A binder for this site on a cyclase from Anaerobacillus has to cover hydrophobic side chains while accommodating the charges around them. Phenylalanine, leucine and isoleucine lie among lysines, an arginine and several acidic residues, on a surface made of helices, strands and loops. Burying the nonpolar groups is favorable, but any polar group that loses its water needs a new partner.

Target sequence: MFSGEFIYKTKLPIKKEVAWTFFNDISNLVRITTFPKITIVSHSGTKKGSVTELDLNFFLFSKKWTLTYIDVEKGEFFTDVSDTVPFPFKSWEHTHSFEEVGEETVMFDKVKFESYVPSFIAKIGLSIMFKGRQQSLKKHLPI

Starting nanobody sequence: QVQLVESGGGLVQPGRSLRLSCAASGYTFSSGFLAWYRQAPGKQRELVASILMGKYPSYADSVKGRFTISRDNGKNTVYLQMNSLKPEDTAVYYCNVGFGDYWGQGTQVTVSS

Structure prediction before any mutation:
């Protein structure tokens, strides 16, 4: 069992309150993810203690992903945890935070994780995942 | 080959309006992000307005309430409606798509008596 910490920075040409509103809305995750296909099974909000259940369709099989929001400061950050993260992860804690720089925002994704693979391999996978999310924002919008 | 072509700039008096257009050509893509930047002489380029996924507009404090960003579904075109123009809005305005991947050549806006 391996532990690690990963940070990804995304520069967004939007004000902080707009960035927070966008990323705090789970329907936008669905909108920007082309694979796996995400279906919201249940969602009670993003307040502390809220639980969200997602179905991830990987074409040939599906996996349930359950998130719990454990800390939220509106406009500043929110943190979710999961122990149903897809392989190679056993569990993770993901903090989304936002810093306004001029008229733009730098978003930080900090992931503390446990994985079944060495941390450097897990970090490569996280880097690919977050780069993919950024590319989705650049290239494709549903409608 | 991606090209962005801005148009609609010019010389106008304070208080008047202009509408800038930016047409994309050479490559068909949907962008999650469309933006207008401006650069005044001797100043750094600054974000003026942006729209994320056609639904989340964002504006610099100096232009809120006066400028409106929009896009035309189906024409690969983004617009900036600039109302109540002030001398401090004088700058070259640049269209940007793809989070900085593609830039236009710019269009001059001059607001002067």
């Amino acid at each position: 069992m391996f532990s690690g910490e990963f940070i990804y920075k995304t520069k967004l040409p939007i004000k902080k309150e707009v960035a927070w509103t966008f990323f705090n809305d789970i329907s936008n995750l669905v909108r920007i993810t082309t694979f796996p296909k995400i279906t919201i099974v249940s969602h009670s909000g993003t307040k502390k203690g809220s639980v969200t259940e997602l179905d991830l369709n990987f074409f040939l099989f599906s996996k349930k992903w359950t998130l719990t929001y454990i800390d939220v400061e509106k406009g500043e950050f929110f943190t979710d945890v999961s122990d149903t993260v897809p392989f190679p992860f056993k569990s993770w804690e993901h903090t989304h935070s936002f810093e306004e720089v001029g008229e733009e925002t730098v978003m930080f994704d900090k992931v503390k994780f446990e994985s079944y693979v060495p941390s450097f391999i897990a970090k490569i996978g996280l880097s690919i995942m977050f780069k993919g999310r950024q590319q989705s924002l650049k290239k494709h919008l549903p409608i | 080959q991606v090209q962005l072509v801005e148009s609609g700039g010019g010389l106008v008096q304070p208080g008047r309006s202009l509408r800038l257009s930016c047409a994309a050509s050479g490559y068909t893509f949907s962008s999650g992000f469309l933006a207008w930047y401006r650069q005044a002489p001797g100043k750094q380029r600054e974000l003026v307005a942006s729209i994320l996924m056609g639904k989340y507009p964002s504006y610099a404090d100096s232009v809120k309430g006066r400028f409106t960003i929009s896009r035309d579904n189906g024409k690969n075109t983004v617009y900036l409606q600039m109302n109540s123009l002030k001398p401090e809005d004088t700058a070259v305005y640049y269209c940007n798509v793809g989070f900085g991947d593609y830039w236009g050549q710019g269009t001059q806006v001059t607001v002067s008596s």

All structures and outcomes here are computed predictions, and none has been tested experimentally. Residues are numbered sequentially along each chain, not by an antibody scheme, and the nanobody's binding loops are called CDR1, CDR2 and CDR3.

## Candidate 1: positions 52 and 59

The binder's CDR2 receives glycine in place of Leu52 and arginine in place of Tyr59. Leu52 rests against the target's Phe22 and Leu137, while Tyr59 only grazes its Lys15 and Glu103.

Computed binding goes down, and the starting design stays. No reliable placement is found for this candidate. Stripping a leucine from a hydrophobic patch is a plausible cause, though the arginine may contribute.

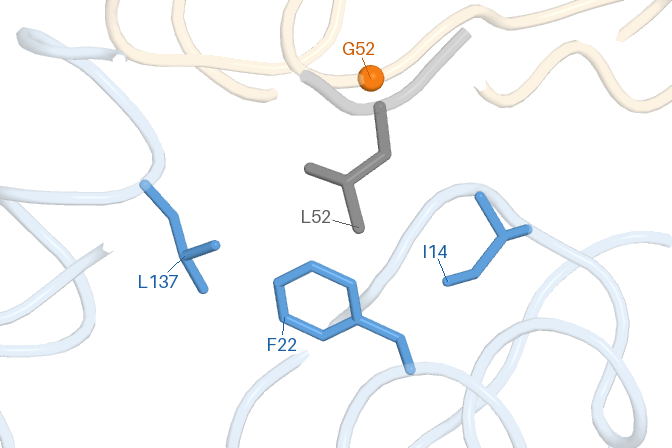
Glycine in place of Leu52, overlaid on the earlier pose near target Ile14, Phe22 and Leu137, with the old side chain gray, the new residue orange and target residues blue. The close-ups each come from a single predicted structure, whose polar contacts are dashed; the text counts only contacts that most of the models share.

## Candidate 2: position 56

This candidate has isoleucine in place of Tyr56 in CDR2. The tyrosine lies against target Phe22 and Asn28 and hydrogen bonds to the latter.

Relative to the start, computed binding goes down. The modelled complex is too uncertain to show new contacts. Isoleucine is hydrophobic but has neither a ring nor a hydroxyl, so this partly polar spot probably needs one or both.

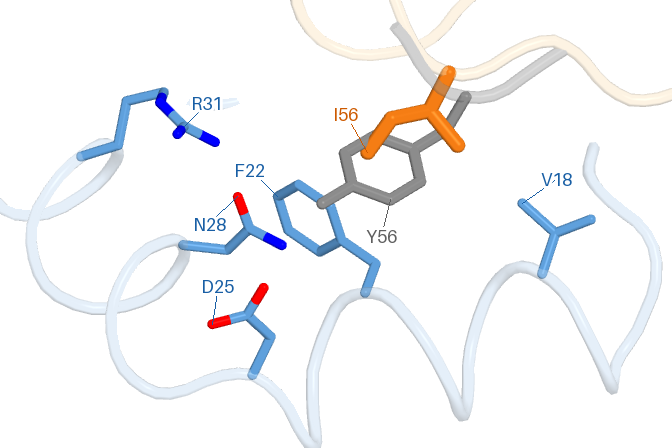
Isoleucine in place of Tyr56, with target Phe22, Asp25 and Asn28 among the residues drawn.

## Candidate 3: positions 52 and 56

Glycine in place of Leu52 is now paired with arginine in place of Tyr56. Both original residues touch target Phe22, with the leucine also reaching Leu137 and the tyrosine Asn28.

The pair sends computed binding down, leaving the start as the best design so far. No dependable pose emerges. Losing two of the side chains that cover Phe22 is the likely problem, but their shares cannot be separated.

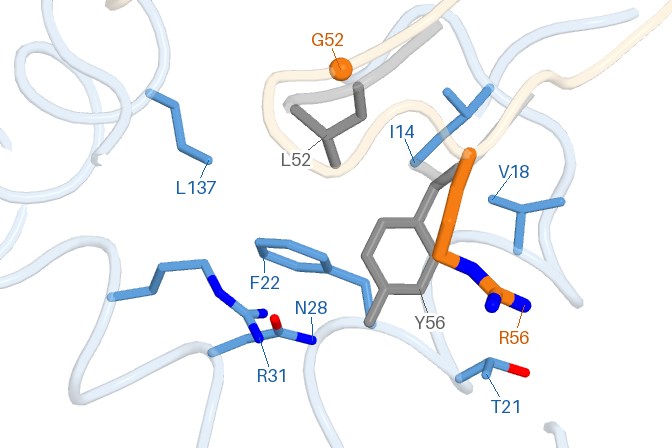
Arginine in place of Tyr56 and glycine in place of Leu52, overlaid on the earlier pose near target Phe22, Asn28 and Leu137.

## Candidate 4: position 30

CDR1 takes tryptophan in place of Ser30, a residue in only glancing contact with target Leu141.

Computed binding holds about level, and the replacement is not kept. The tryptophan merely brushes target His140 and Leu141, while binder Phe33 gains contact with target Ile14. A large ring seems to offer little where it finds nothing to nestle against.

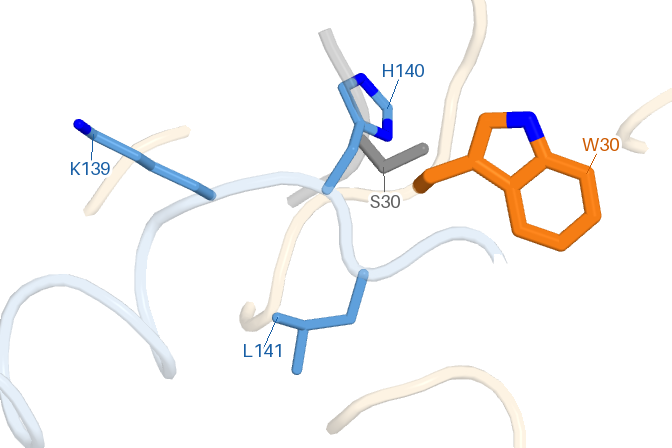
Tryptophan in place of Ser30, beside target Lys139, His140 and Leu141.

## Candidate 5: positions 32 and 33

Two CDR1 neighbors change, with serine in place of Gly32 and alanine in place of Phe33. The glycine skims target Leu137 and Lys139, and the phenylalanine sits against target Pro13.

Computed binding goes up, making this the best design so far. Ser32 lightly touches the target from Leu137 through His140, and Ala33 just reaches Pro13 and Leu137. These faint contacts do not explain the gain. Removing the ring may let CDR1 settle closer, but neither replacement is tested alone.

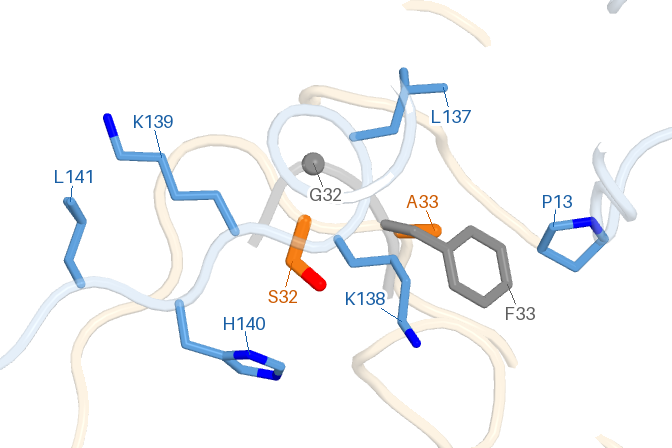
Serine in place of Gly32 and alanine in place of Phe33, with target Pro13 and Leu137 through Leu141.

## Candidate 6: position 55

The next replacement is glutamine in place of Lys55 in CDR2. The lysine's positive charge sits near that of target Arg31.

With this change computed binding goes up, and Gln55 is carried forward alongside Ser32 and Ala33. The glutamine hydrogen bonds to Arg31, and binder Tyr56 gains a hydrogen bond to target Asp25. The benefit probably comes from trading a repelling charge for a neutral amide that can accept a bond from arginine.

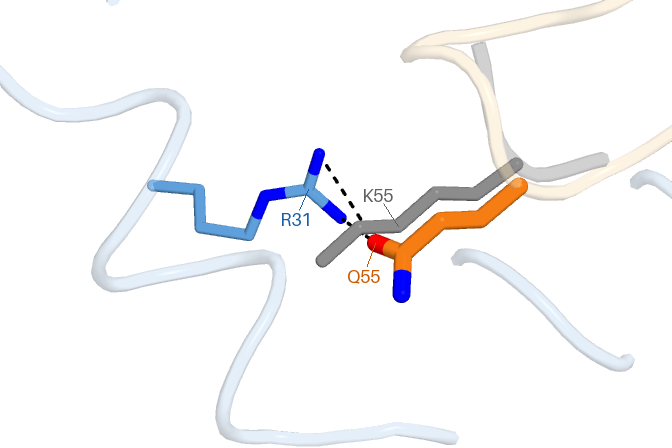
Glutamine in place of Lys55, next to target Arg31.

## Candidate 7: positions 30 and 55

Here the binder has glycine in place of both Ser30 and Gln55. The serine grazes target Leu141, Pro142 and Ile143, and the glutamine holds its hydrogen bond to target Arg31.

Computed binding goes down sharply, so the candidate is set aside. Its position on the target cannot be assigned with confidence. Glycine cannot make the side-chain bond to Arg31, and two new glycines may also loosen the loops.

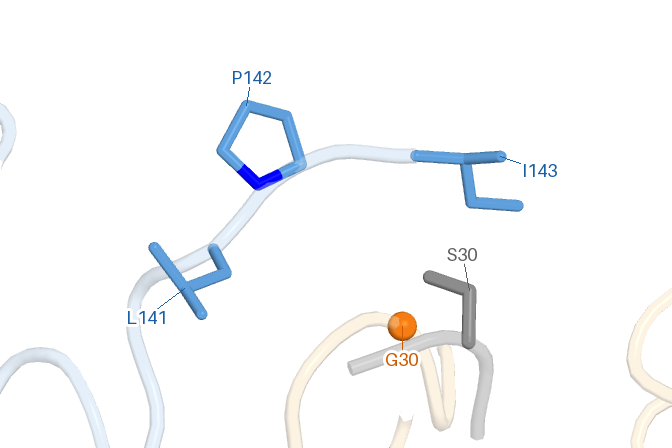
Glycine in place of Ser30, overlaid on the earlier pose beside target Leu141, Pro142 and Ile143.

## Candidate 8: positions 30 and 31

Glycine in place of Ser30 now comes with aspartate in place of Ser31. Both serines lightly touch the end of the target chain, around Leu141 and Pro142.

Computed binding goes up, and both replacements join the best design so far. Gly30 remains peripheral. Binder Asp31 forms a salt bridge with target Arg31, lies against His140 and Pro142, and shares a backbone hydrogen bond with His140. Binder Ala33 also gains a backbone bond to target Lys138, and binder Met53 reaches target Leu137.

The charge pair plausibly anchors CDR1 where its backbone can pair with the target's, perhaps helped by glycine's flexibility. Because Gly30 is tolerated here, Gly55 becomes the stronger suspect in candidate 7.

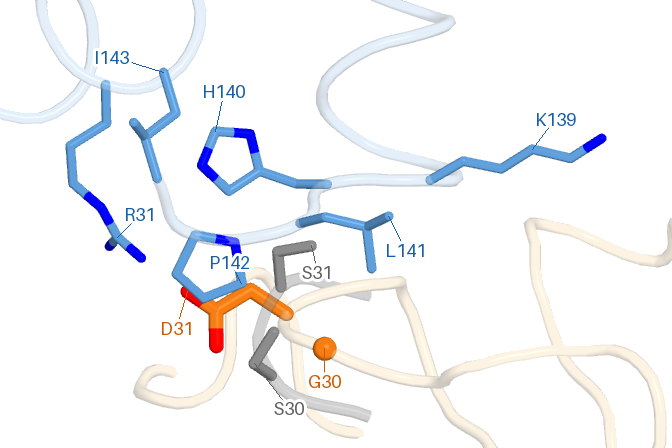
Aspartate in place of Ser31 and glycine in place of Ser30, with target Arg31 and Lys139 through Ile143.

## Candidate 9: positions 53 and 98

This candidate combines isoleucine in place of Met53 in CDR2 with glutamate in place of Gly98 in CDR3. The methionine contacts target Phe22, Arg31, Ile32, Leu137 and His140, and its backbone hydrogen bonds to Arg31. The glycine scarcely meets target Lys138.

Computed binding goes down a long way, and neither is kept. Without a trustworthy pose, the cause is open: isoleucine may fit the methionine's space poorly, or glutamate may crowd CDR3.

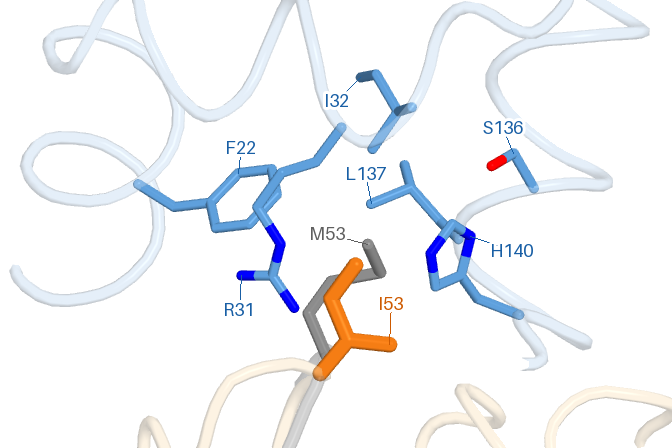
Isoleucine in place of Met53, overlaid on the earlier pose among target Phe22, Arg31, Ile32, Leu137 and His140.

## Candidate 10: positions 28 and 34

In CDR1, leucine goes in place of Thr28 and valine in place of Leu34. Thr28 leans on target Leu141, whereas Leu34 has no consistent target contact.

The candidate is dropped, as computed binding goes down steeply. Leu28 still meets Leu141, Val34 stays off the interface, and binder Tyr27 and Tyr102 gain contact with target His140. However, binder Asp31 stops packing against His140, Ala33 loses its backbone bond to target Lys138, and Leu52 parts from target Leu137. This suggests a shift in CDR1, which either replacement could cause.

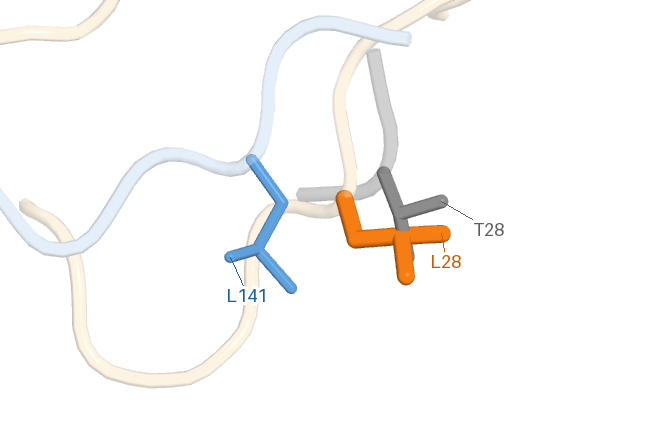
Leucine in place of Thr28, beside target Leu141.

## Candidate 11: positions 57 and 99

The replacements are alanine in place of Pro57 in CDR2 and tyrosine in place of Phe99 in CDR3. The proline brushes target Val18, and the phenylalanine lies against target Leu12, Pro13, Leu137 and Lys138.

Computed binding goes down markedly, and the pair is not retained. Ala57 still brushes Val18. Tyr99 leaves Leu137, reaches target Lys11 and hydrogen bonds to target Glu104. Binder Tyr27 and Ser32 gain bonds to the backbone of target Lys139, but binder Asp31, Leu47 and Met53 lose packing against His140, Glu104 and Leu137, respectively. The new hydrogen bonds may come at the cost of fit, or losing proline may relax CDR2.

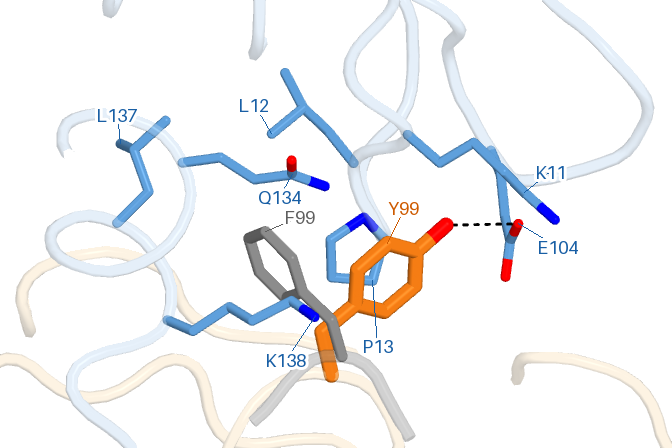
Tyrosine in place of Phe99, with target Lys11, Leu12, Pro13, Glu104, Leu137 and Lys138.

## Candidate 12: positions 27 and 50

The binder receives lysine in place of Tyr27 in CDR1 and arginine in place of Ser50 in CDR2. Tyr27 rests on target Lys139, and Ser50 hydrogen bonds to the backbone of target Pro13.

Computed binding goes down by a wide margin, so both are discarded. There is no credible pose to inspect. Lysine could be repelled by Lys139, and arginine may be too bulky for a position so near the target's backbone.

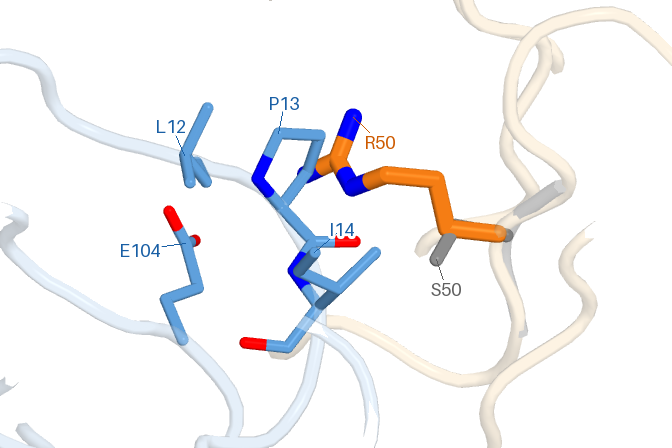
Arginine in place of Ser50, overlaid on the earlier pose near target Leu12, Pro13, Ile14 and Glu104.

## Candidate 13: positions 55 and 99

Valine in place of Gln55 accompanies methionine in place of Phe99. The glutamine bonds to target Arg31, and the ring covers target Leu12, Pro13, Leu137 and Lys138.

Together they send computed binding far down, and the best design so far stands. Val55 only grazes Arg31, and Met99 keeps the ring's partners except Leu12. Binder Asp31 loses its salt bridge, while binder Leu52 and Met53 both lose target Leu137. The missing amide and the missing ring could each unsettle the interface.

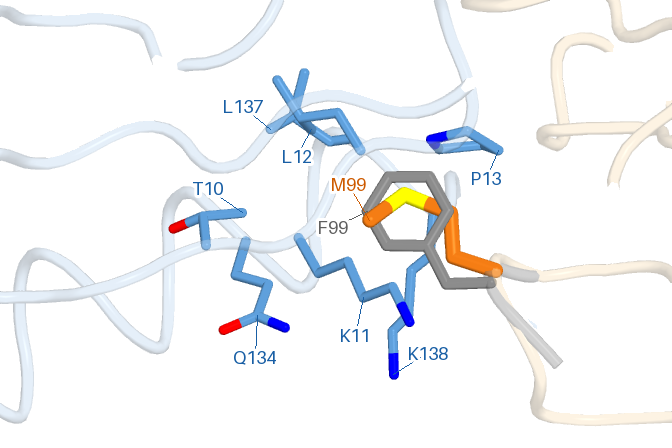
Methionine in place of Phe99, near target Leu12, Pro13, Leu137 and Lys138.

## Candidate 14: positions 30 and 31

CDR1 takes arginine in place of Gly30 and asparagine in place of Asp31. Gly30 skims target His140 through Pro142. Asp31 pairs with target Arg31, bonds to the His140 backbone and lies against His140 and Pro142.

Computed binding goes down, so Gly30 and Asp31 stay. Arg30 finds no lasting partner, and Asn31 only brushes target Ser136, Leu137 and Lys139. Binder Ala33 loses its backbone bond, and binder Leu52 and Met53 lose Leu137. Asparagine resembles aspartate in shape, which points to the missing negative charge, although the added arginine may also matter.

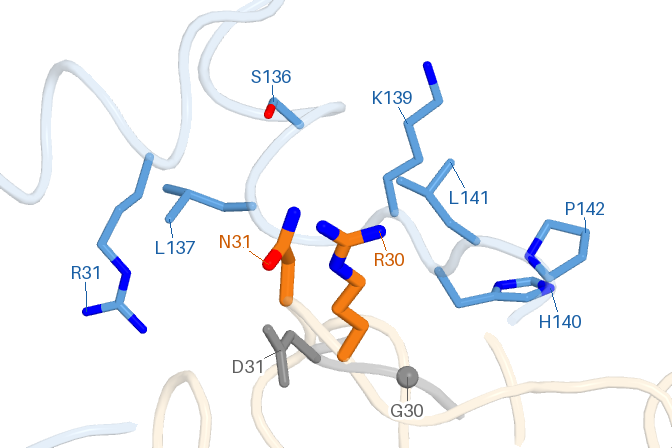
Asparagine in place of Asp31 and arginine in place of Gly30, with target Arg31, Ser136, Leu137 and Lys139 through Pro142.

## Candidate 15: position 53

Isoleucine in place of Met53 is tried alone. The methionine reaches among target Phe22, Arg31, Ile32, Leu137 and His140.

Computed binding goes down heavily, and methionine is retained. Ile53 keeps only Phe22 and Arg31, and target Arg31 loses both its salt bridge to binder Asp31 and its hydrogen bond to binder Gln55. The shorter, branched side chain apparently cannot span this space. This replacement could account for candidate 9 by itself, leaving the effect of Glu98 unknown.

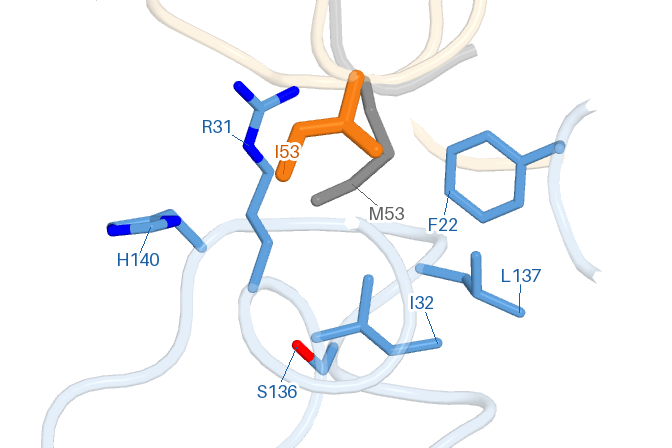
Isoleucine in place of Met53, among target Phe22, Arg31, Ile32, Leu137 and His140.

## The resulting design and what the predictions favor

The best design overall is candidate 8: QVQLVESGGGLVQPGRSLRLSCAASGYTFGDSALAWYRQAPGKQRELVASILMGQYPSYADSVKGRFTISRDNGKNTVYLQMNSLKPEDTAVYYCNVGFGDYWGQGTQVTVSS

It carries Gly30, Asp31, Ser32, Ala33 and Gln55. Its computed binding is far above that of the start, and its interface is predicted with moderate confidence.

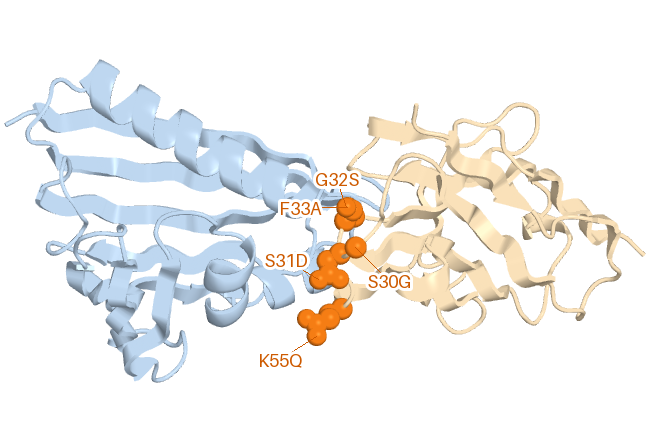
The whole final complex, with the target pale blue, the binder pale orange and side chains that differ from the start as orange spheres.

The predictions favor a hydrophobic center over target Phe22 and Leu137. Single replacements support a long, unbranched methionine at binder position 53 and a tyrosine at 56. Binder Leu52 and Phe99 complete this cover, though the evidence for them comes from paired changes.

Target Arg31 appears best served by an acidic residue at binder position 31 and a neutral hydrogen bond acceptor at 55. Small residues at 30, 32 and 33 accompany backbone pairing with target Lys138 and His140. In the model, binder Ser50 and Ser58 also bond to the target's backbone, while binder Asp61 and Asp101, never varied, pair with target Lys15 and Lys138.

The predictions argue against a positive charge facing target Arg31, against isoleucine at binder position 53 or 56, and, less directly, against bulk at 50. They also disfavor combinations that gain new contacts while giving up packing on Leu137 or the backbone bonds of CDR1.